The target is a bacterial ATP-dependent RNA helicase HrpB C-terminal domain-containing protein: MCEVLWGMLSYGQQQEVRSIAPSHITVPAGSEIRLEYRLGTEAPVLRVRLQECFGLADTPAVDRGRRPVLMELLSPGFKPVQLTSDLRSFWSGTYFEVRKELRRRYPKHSWPENPLEAEAVRGVQKRR

The starting design is a 63-residue minibinder: DPEAENEANMFVFMLWTMGEDNGIKKSELAKIVRDILREYGGELSPAMKRALRVLLRRILREQ

Backbone model:
């Protein structure tokens, strides 16, 4: 935040800004990921690898929980896999189609059948 | 400068969102944006000025 514009806000307004437009979101794997704010969009984008989101049932939201972020889910190689603002729906459907390709392309990574009960990781599965 | 650009976009998102959440008239929000550009333009980064002008165009379009 530009110091000049930040200085225009009262203390209470500064606290409200943090609840409306956070700079980062922490995902289950422990990564603190900067949100990408894009001009003219309804919500910021969270670019995160899919395996870092295991255990995350619902889409993270900004604006005090009122505005789900747009999730750009990435492969272990940081390539786009899926764009969604409804993570719960993704886990129950599209994940299984995406899983087939990810298991083929990234066989050393774990792609669980039940991602909500799986441990989120940043890297490859150390054991099978 | 991607970080300056993201900070500018974050600020513009905050202005728009707070305006909607608090029922601020579009004409009033436009005045706030114009006042920022007029009073602080010399101290704003190019990314911030660009983001504020984009916000102003959006406000006028969606009026």
């Amino acid at each position: 935040m530009c110091e000049v514009l930040w200085g225009m806000l009262s203390y209470g307004q500064q606290q409200e800004v943090r609840s409306i437009a956070p700079s980062h979101i922490t995902v289950p794997a422990g990564s603190e990921i900067r949100l990408e704010y894009r001009l003219g969009t309804e919500a910021p984008v969270l670019r995160v690898r899919l395996q870092e989101c295991f255990g995350l049932a619902d889409t993270p939201a900004v604006d005090r929980g009122r505005r789900p972020v747009l999730m750009e889910l990435l492969s272990p190689g940081f390539k786009p896999v899926q764009l969604t603002s409804d993570l719960r729906s993704f886990w129950s459907g599209t994940y299984f189609e995406v899983r087939k390709e990810l298991r083929r392309r990234y066989p050393k990574h774990s792609w669980p059948e039940n991602p909500l009960e799986a441990e989120a990781v940043r890297g490859v599965q150390k054991r099978r | 400068d991607p970080e300056a650009e993201n900070e500018a976009n974050m600020f513009v998102f905050m202005l728009w969102t707070m305006g909607e959440d608090n029922g601020i008239k579009k004409s009033e929000l436009a005045k706030i944006v114009r006042d920022i550009l007029r009073e602080y333009g010399g101290e704003l980064s190019p990314a911030m000025k660009r983001a504020l002008r984009v916000l102003l165009r959006r406000i006028l379009r969606e009026q």

The binder's first helix lies across a site with three parts. At one end, the target's V4, L5 and M8 form a hydrophobic patch, which the binder's other two helices also reach. Alongside, a target loop exposes the backbone of L35 and Y37 for hydrogen bonding. Farther on, the target's V17, I20, A21, Y37, P44 and V62 make a largely nonpolar surface rimmed by charges.

All structures and outcomes here are a model's predictions, plausible but untested by experiment. Each step mutates the running best, which at first is the starting design.

## Step 1: E3→Y, F13→I, N22→K

All three mutations fall in the binder's first helix. E3 and N22 only graze the target's R34 and E16, while F13 nestles among the target's A21, Y37, P44, V62 and R67.

Computed binding goes down sharply, and the model cannot place the binder reliably. Losing the well-surrounded phenyl ring is the likeliest cause, though the other mutations may contribute.

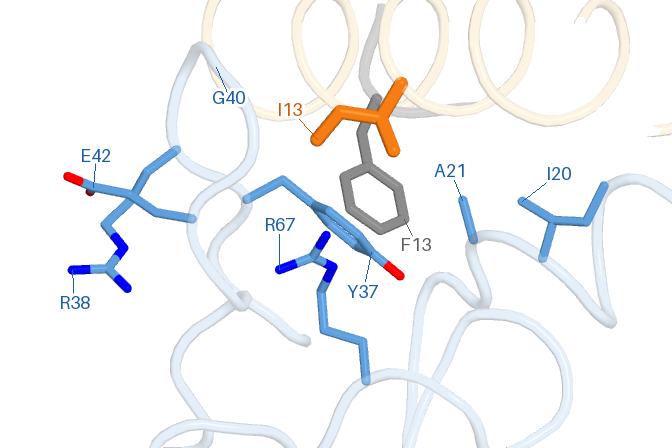
F13→I near the target's A21, Y37 and R67, with the old side chain gray, the new one orange and target residues blue. Dashes in these pictures mark polar contacts in a single prediction; a bond that most other predictions lack is treated as absent in the text.

## Step 2: N6→Q, E7→Y, I36→F

The binder's N6 hydrogen-bonds to the target backbone at L35 and Y37, and E7 does so at M1. In the second helix, I36 rests on the target's M8.

The result is a large drop in computed binding. Q6 keeps both backbone partners and also touches the target's R34. Y7 trades its hydrogen bond for contact with the target's C2, F36 lies on the target's L5, and the binder's Y40 leaves the target's V4. Three larger side chains may unsettle this end of the interface.

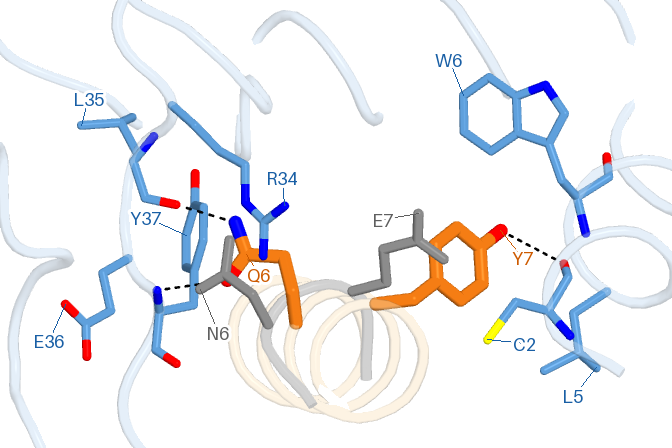
N6→Q and E7→Y with the target's C2, R34, L35 and Y37.

## Step 3: N6→G, M14→Q, Y40→F

Here the binder changes at N6, which bonds to the target loop, at M14, which touches the target's V17, and at Y40, which covers the target's V4 and M8.

Computed binding falls steeply, leaving no dependable picture of the complex. Glycine has no side chain to hydrogen-bond with and tends to weaken helices, while glutamine brings a polar group to a nonpolar surface. Either could be costly.

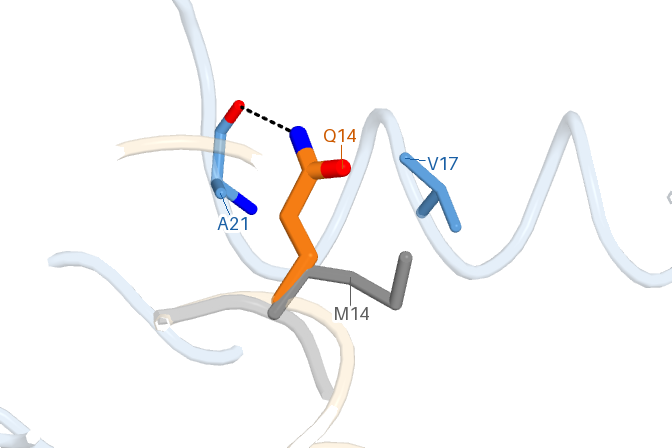
M14→Q beside the target's V17 and A21.

## Step 4: N22→R

N22, at the end of the binder's first helix, just brushes the target's E16.

Computed binding stays about level, and the mutation is not kept. R22 does form a salt bridge with E16, but an ion pair at the rim probably gains little over leaving both charges in water.

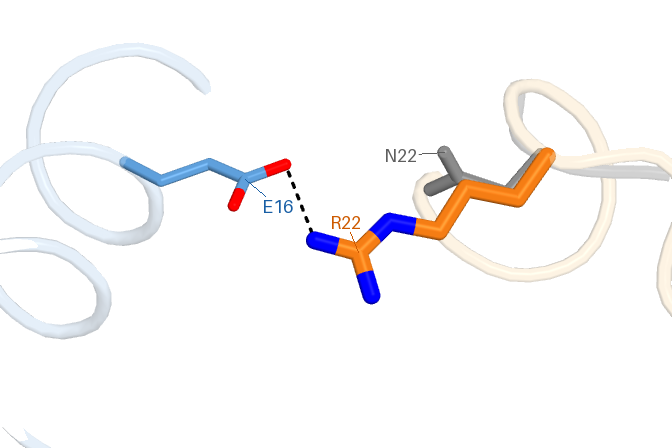
N22→R and the target's E16.

## Step 5: E3→R, M14→F, M18→L

The binder's E3 skims the target's R34. Farther along the helix, M14 lies on the target's V17, and M18 on the target's E16 and I20.

Computed binding goes up, and this design becomes the running best. F14 spans both V17 and I20, whereas L18 makes only light contact and R3 puts a positive charge near the positive R34. Broader hydrophobic packing by the ring is the most plausible benefit, but the three mutations are not tested separately.

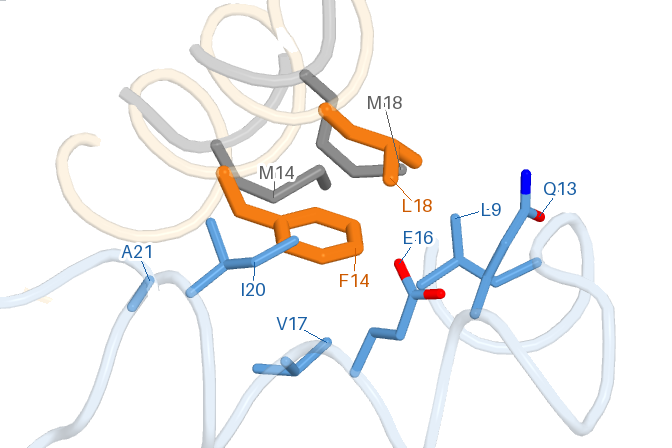
M14→F and M18→L against the target's E16, V17 and I20.

## Step 6: R58→K

In the binder's third helix, R58 hydrogen-bonds to the target's T41 and forms a salt bridge with its E42.

With lysine, computed binding rises, so K58 joins R3, F14 and L18 in the running best. It gives up both polar interactions and simply leans on T41. Elsewhere, the binder's L18 settles onto the target's I20, and F13 loses the target's A21. These contacts do not clearly explain the gain.

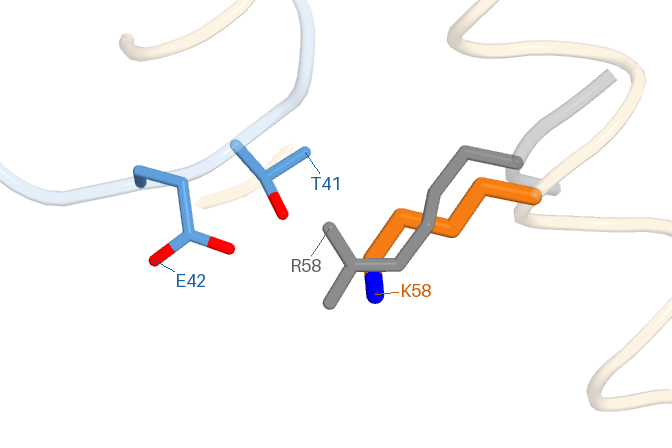
R58→K next to the target's T41 and E42.

## Step 7: T17→R

The binder's T17, in the first helix, sits against the target's I20 and D63.

There is little change in computed binding, and T17 stays. R17 keeps both contacts and adds a salt bridge to D63, but it also approaches the target's positive R66, and the packing around the binder's F13 shifts. Attraction and repulsion may roughly cancel.

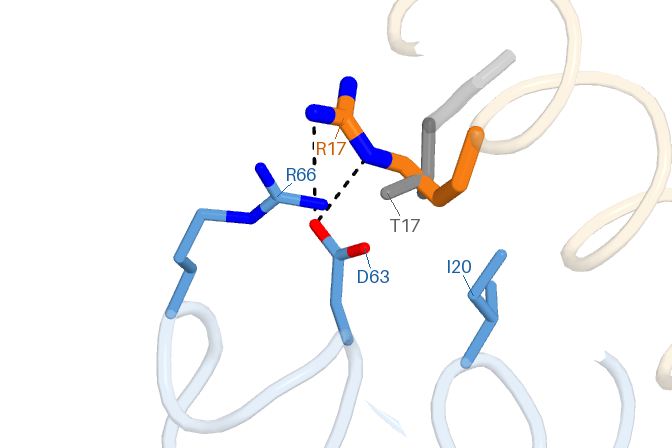
T17→R among the target's I20, D63 and R66.

## Step 8: N22→R

This mutation is now made in the updated running best, where N22 has no lasting contact with the target.

Computed binding holds steady, so N22 remains. The salt bridge to the target's E16 forms as in step 4, which suggests that this pairing is easy to make but worth little in either design.

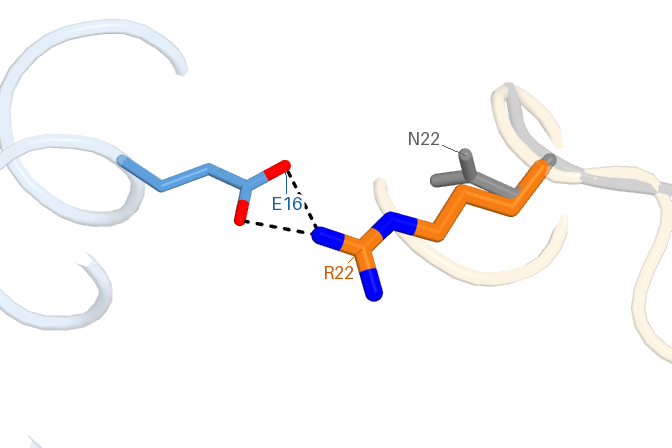
N22→R shown with the target's E16.

## Step 9: N6→D, E7→R, L18→I

The binder's N6 holds the target backbone at L35 and Y37, E7 lightly touches the target's M1, and L18 rests on the target's I20.

Computed binding plunges, and no reliable arrangement emerges. One likely problem is that aspartate, though shaped like asparagine, lacks the amide NH₂ that can donate a hydrogen bond to a backbone carbonyl. The charge reversal at position 7 and the branched I18 may add to the loss.

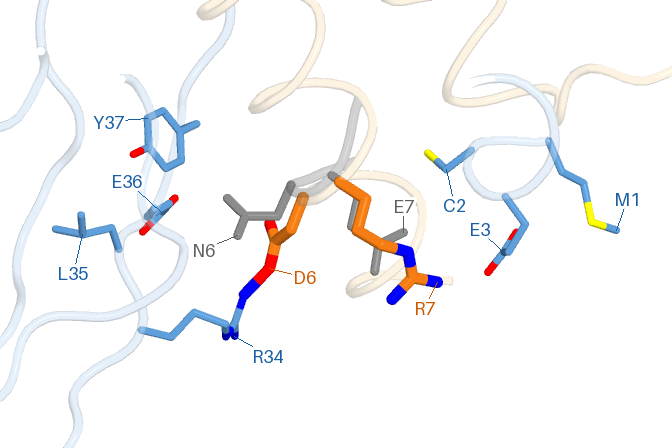
N6→D and E7→R near the target's M1, L35 and Y37.

## Step 10: A8→L

A8 is a small residue in the binder's first helix with no consistent target contact.

This single mutation sends computed binding far down. L8 only grazes the target's C2 and L5, yet distant contacts change: the binder's M10 gains the target's A21, and L18 loses the target's I20. The extra bulk may alter how the helix sits.

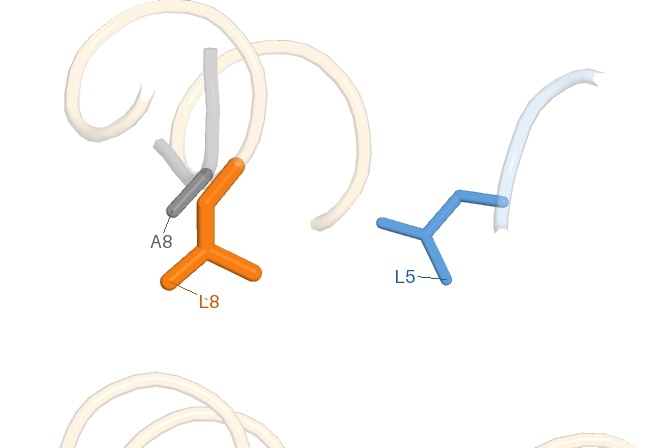
A8→L beside the target's L5.

## Step 11: R3→H, A8→T, F13→Y

The binder's R3 lies near the target's like-charged R34, and A8 has no regular partner. F13 contacts the target's Y37, E42, P44, V62 and R67.

Computed binding goes down, though less severely than in step 10. H3 hydrogen-bonds to R34, T8 stays off the target, and Y13 keeps most of the ring's contacts, exchanging the target's R67 for T41. The binder's L18 and V54 lose their hydrophobic contacts, and its D21 switches salt bridges from the target's R66 to R67. Accommodating the new hydroxyl groups may cost packing elsewhere.

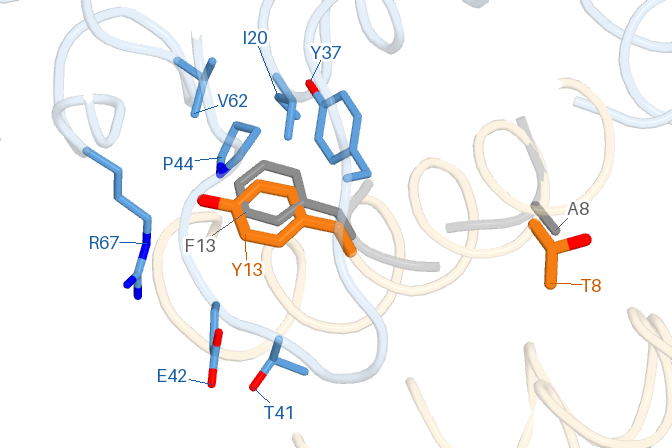
F13→Y and A8→T, with the target's Y37, T41, P44, V62 and R67.

## Step 12: F13→P

Only the binder's F13 changes, midway along the first helix, where its ring meets the target's Y37, P44, V62 and their neighbors.

Computed binding drops heavily. P13 reaches only Y37, and the binder's N9, W16 and L18 each lose a contact too. Proline removes both the aromatic ring and a backbone hydrogen bond donor, so it probably harms the helix as well as the packing.

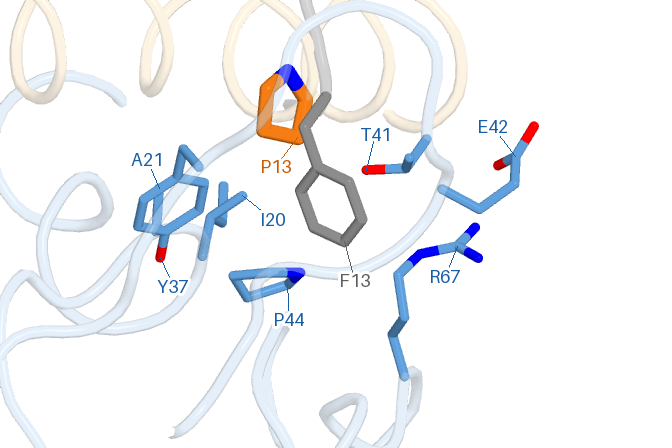
F13→P facing the target's Y37, E42, P44 and R67.

## Step 13: N9→L, T17→R, A51→F

The binder's N9 hydrogen-bonds to the backbone of the target's Y37 and lies against Y37 and R38. T17 touches the target's I20 and D63, and A51, in the third helix, skims the target's L39.

Down goes computed binding, by a wide margin, and the binder's position becomes uncertain. Since T17→R alone is about neutral, suspicion falls on the loss of N9's hydrogen bond, on crowding by F51, or on both.

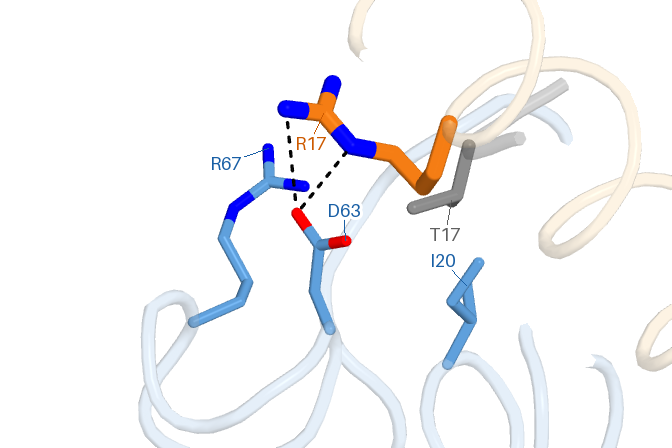
T17→R with the target's I20, D63 and R67.

## Step 14: R3→Y, N6→A, E7→I

These mutations cluster early in the binder's first helix. R3 is close to the target's R34, N6 bonds to the target loop, and E7 brushes the target's M1.

Computed binding falls a long way, with no trustworthy placement of the binder. Alanine suits a helix but cannot make N6's hydrogen bonds, which hints that the side chain itself matters. The two accompanying mutations keep that from being certain.

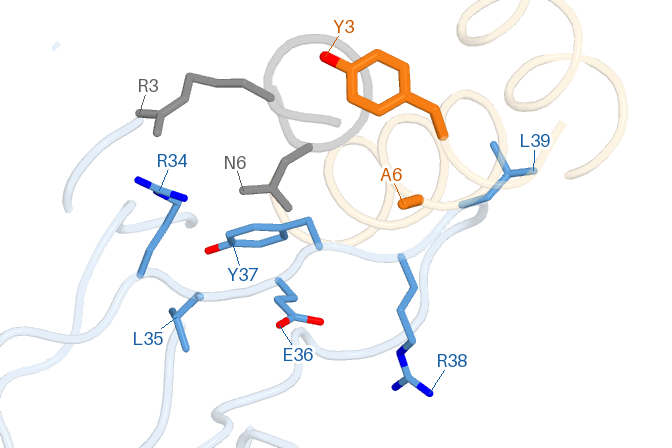
R3→Y and N6→A, laid onto the earlier design's pose, near the target's R34, L35 and Y37.

## Step 15: F11→A, F14→Q, L18→F

The binder's F11 covers the target's L5. F14 spreads over the target's E16, V17 and I20, and L18 shares I20.

The loss in computed binding is large. A11 no longer reaches the target, and the binder's Y40 and L44 come away from the target's M8 and L5. Q14 touches the target's V17 and A21, while F18 reaches its Q13, E16, V17 and I20. That wider reach apparently cannot offset a stripped L5 patch and a polar residue at position 14.

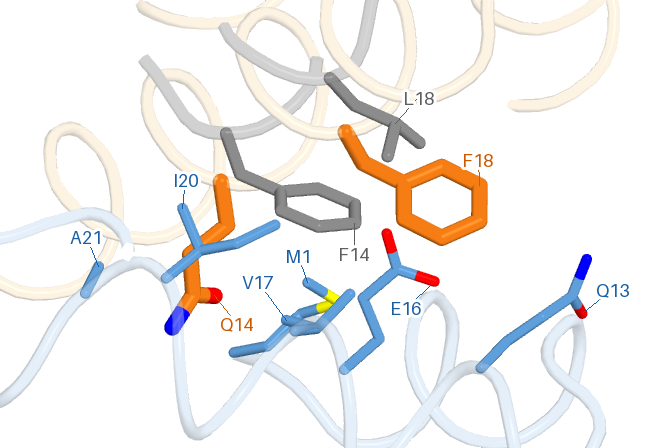
F14→Q and L18→F along the target's Q13, E16, V17, I20 and A21.

## Step 16: V12→I, F14→T, M48→K

The binder's V12 just reaches the target's G40, and F14 lies over the target's E16, V17 and I20. From the third helix, M48 presses on the target's L5.

Computed binding goes down markedly. I12 fits closer to G40, but T14 retains only V17, and both K48 and the binder's L44 lose L5. Small polar or charged side chains seem to be poor covers for these hydrophobic surfaces.

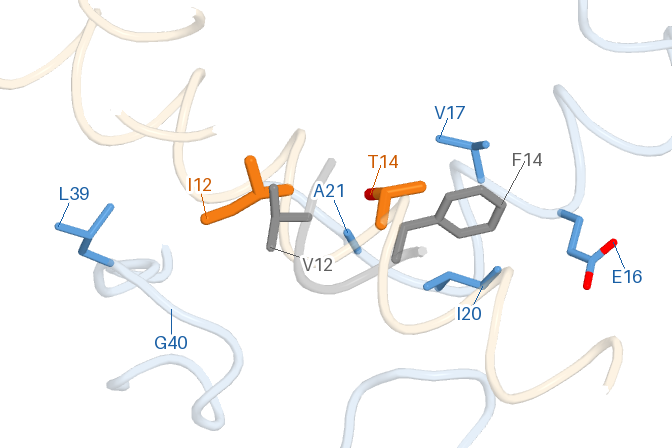
F14→T and V12→I with the target's V17, I20 and G40.

## Step 17: V12→S, F13→K, V54→W

The binder's V12 grazes the target's G40, F13 sits against the target's Y37, P44 and V62, and V54, in the third helix, touches the target's L39.

Together the mutations lower computed binding greatly. S12 brushes L39 and W54 still rests on it, while K13 hydrogen-bonds to the target backbone at R38 and T41. Those bonds probably fail to replace the lost aromatic packing.

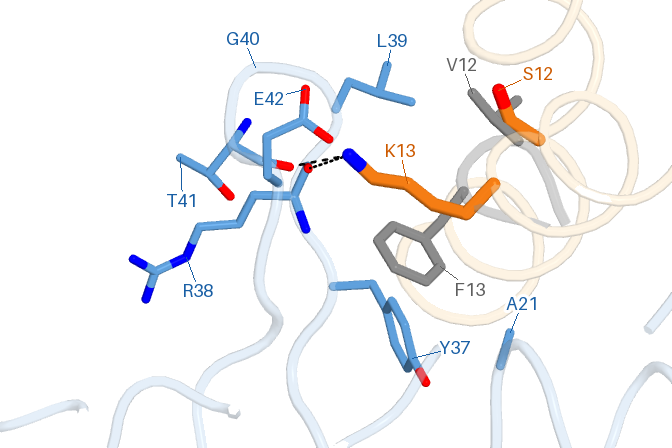
F13→K and V12→S beside the target's Y37, R38, L39 and T41.

## Step 18: N6→K, F13→Y, M48→T

Each part of the site is involved: the binder's N6 bonds to the target loop, F13 lies by the target's Y37 and V62, and M48 touches the target's L5.

Computed binding tumbles, and the model finds no convincing way to seat the binder. Y13 still sits in the site in step 11, so the deeper loss likely involves replacing N6's amide, shortening M48, or both.

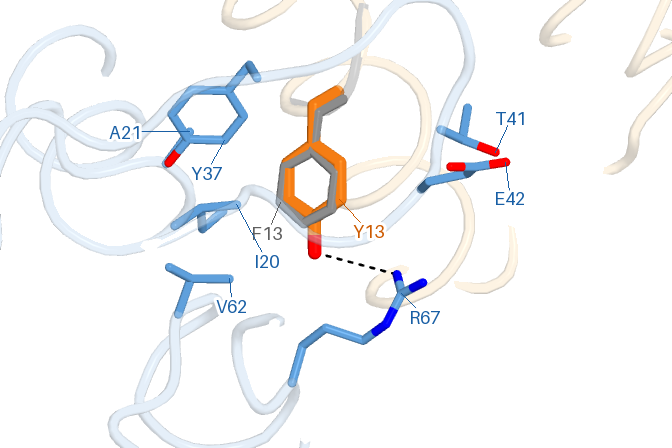
F13→Y amid the target's Y37, E42, V62 and R67.

## The final design

The best design overall comes from step 6. It carries E3→R, M14→F, M18→L and R58→K, with higher computed binding than the start and a confidently predicted interface.

Its sequence is: DPRAENEANMFVFFLWTLGEDNGIKKSELAKIVRDILREYGGELSPAMKRALRVLLRKILREQ

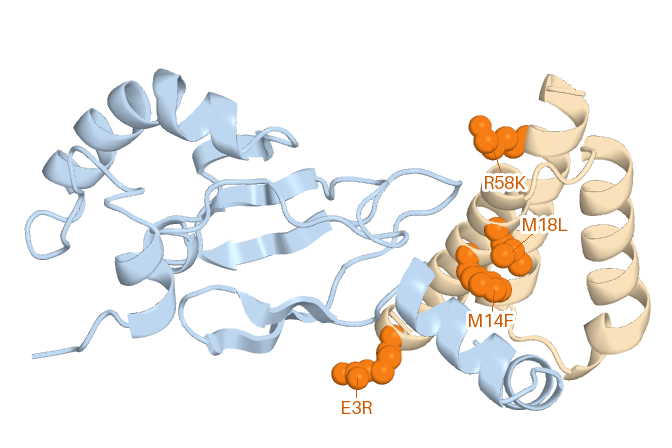
The final complex, with the target pale blue, the binder pale orange and the side chains that differ from the start as orange spheres.

## What this target wants

The predictions favor a helix that combines backbone hydrogen bonds with broad hydrophobic packing. Asparagines at binder positions 6 and 9 supply the bonds to the target's L35 and Y37. Every variant replacing either has much lower computed binding, although each also carries other mutations.

At binder position 13, the predictions favor phenylalanine against the target's Y37, P44 and V62. Position 14 appears to want a large nonpolar side chain over the target's V17 and I20, with L18 alongside. The binder's F11, Y40, L44 and M48 cover the target's V4, L5 and M8 patch, and seem best kept bulky and hydrophobic. Single mutations favor alanine over leucine at position 8, and lysine over arginine at 58.

The modelled results argue against proline in the middle of the interface helix, extra bulk at position 8, and polar or charged replacements on the hydrophobic face. Added salt bridges to the target's E16 or D63 bring no clear predicted gain, so the favored design keeps its asparagines on the loop and its nonpolar side chains closely fitted to both patches.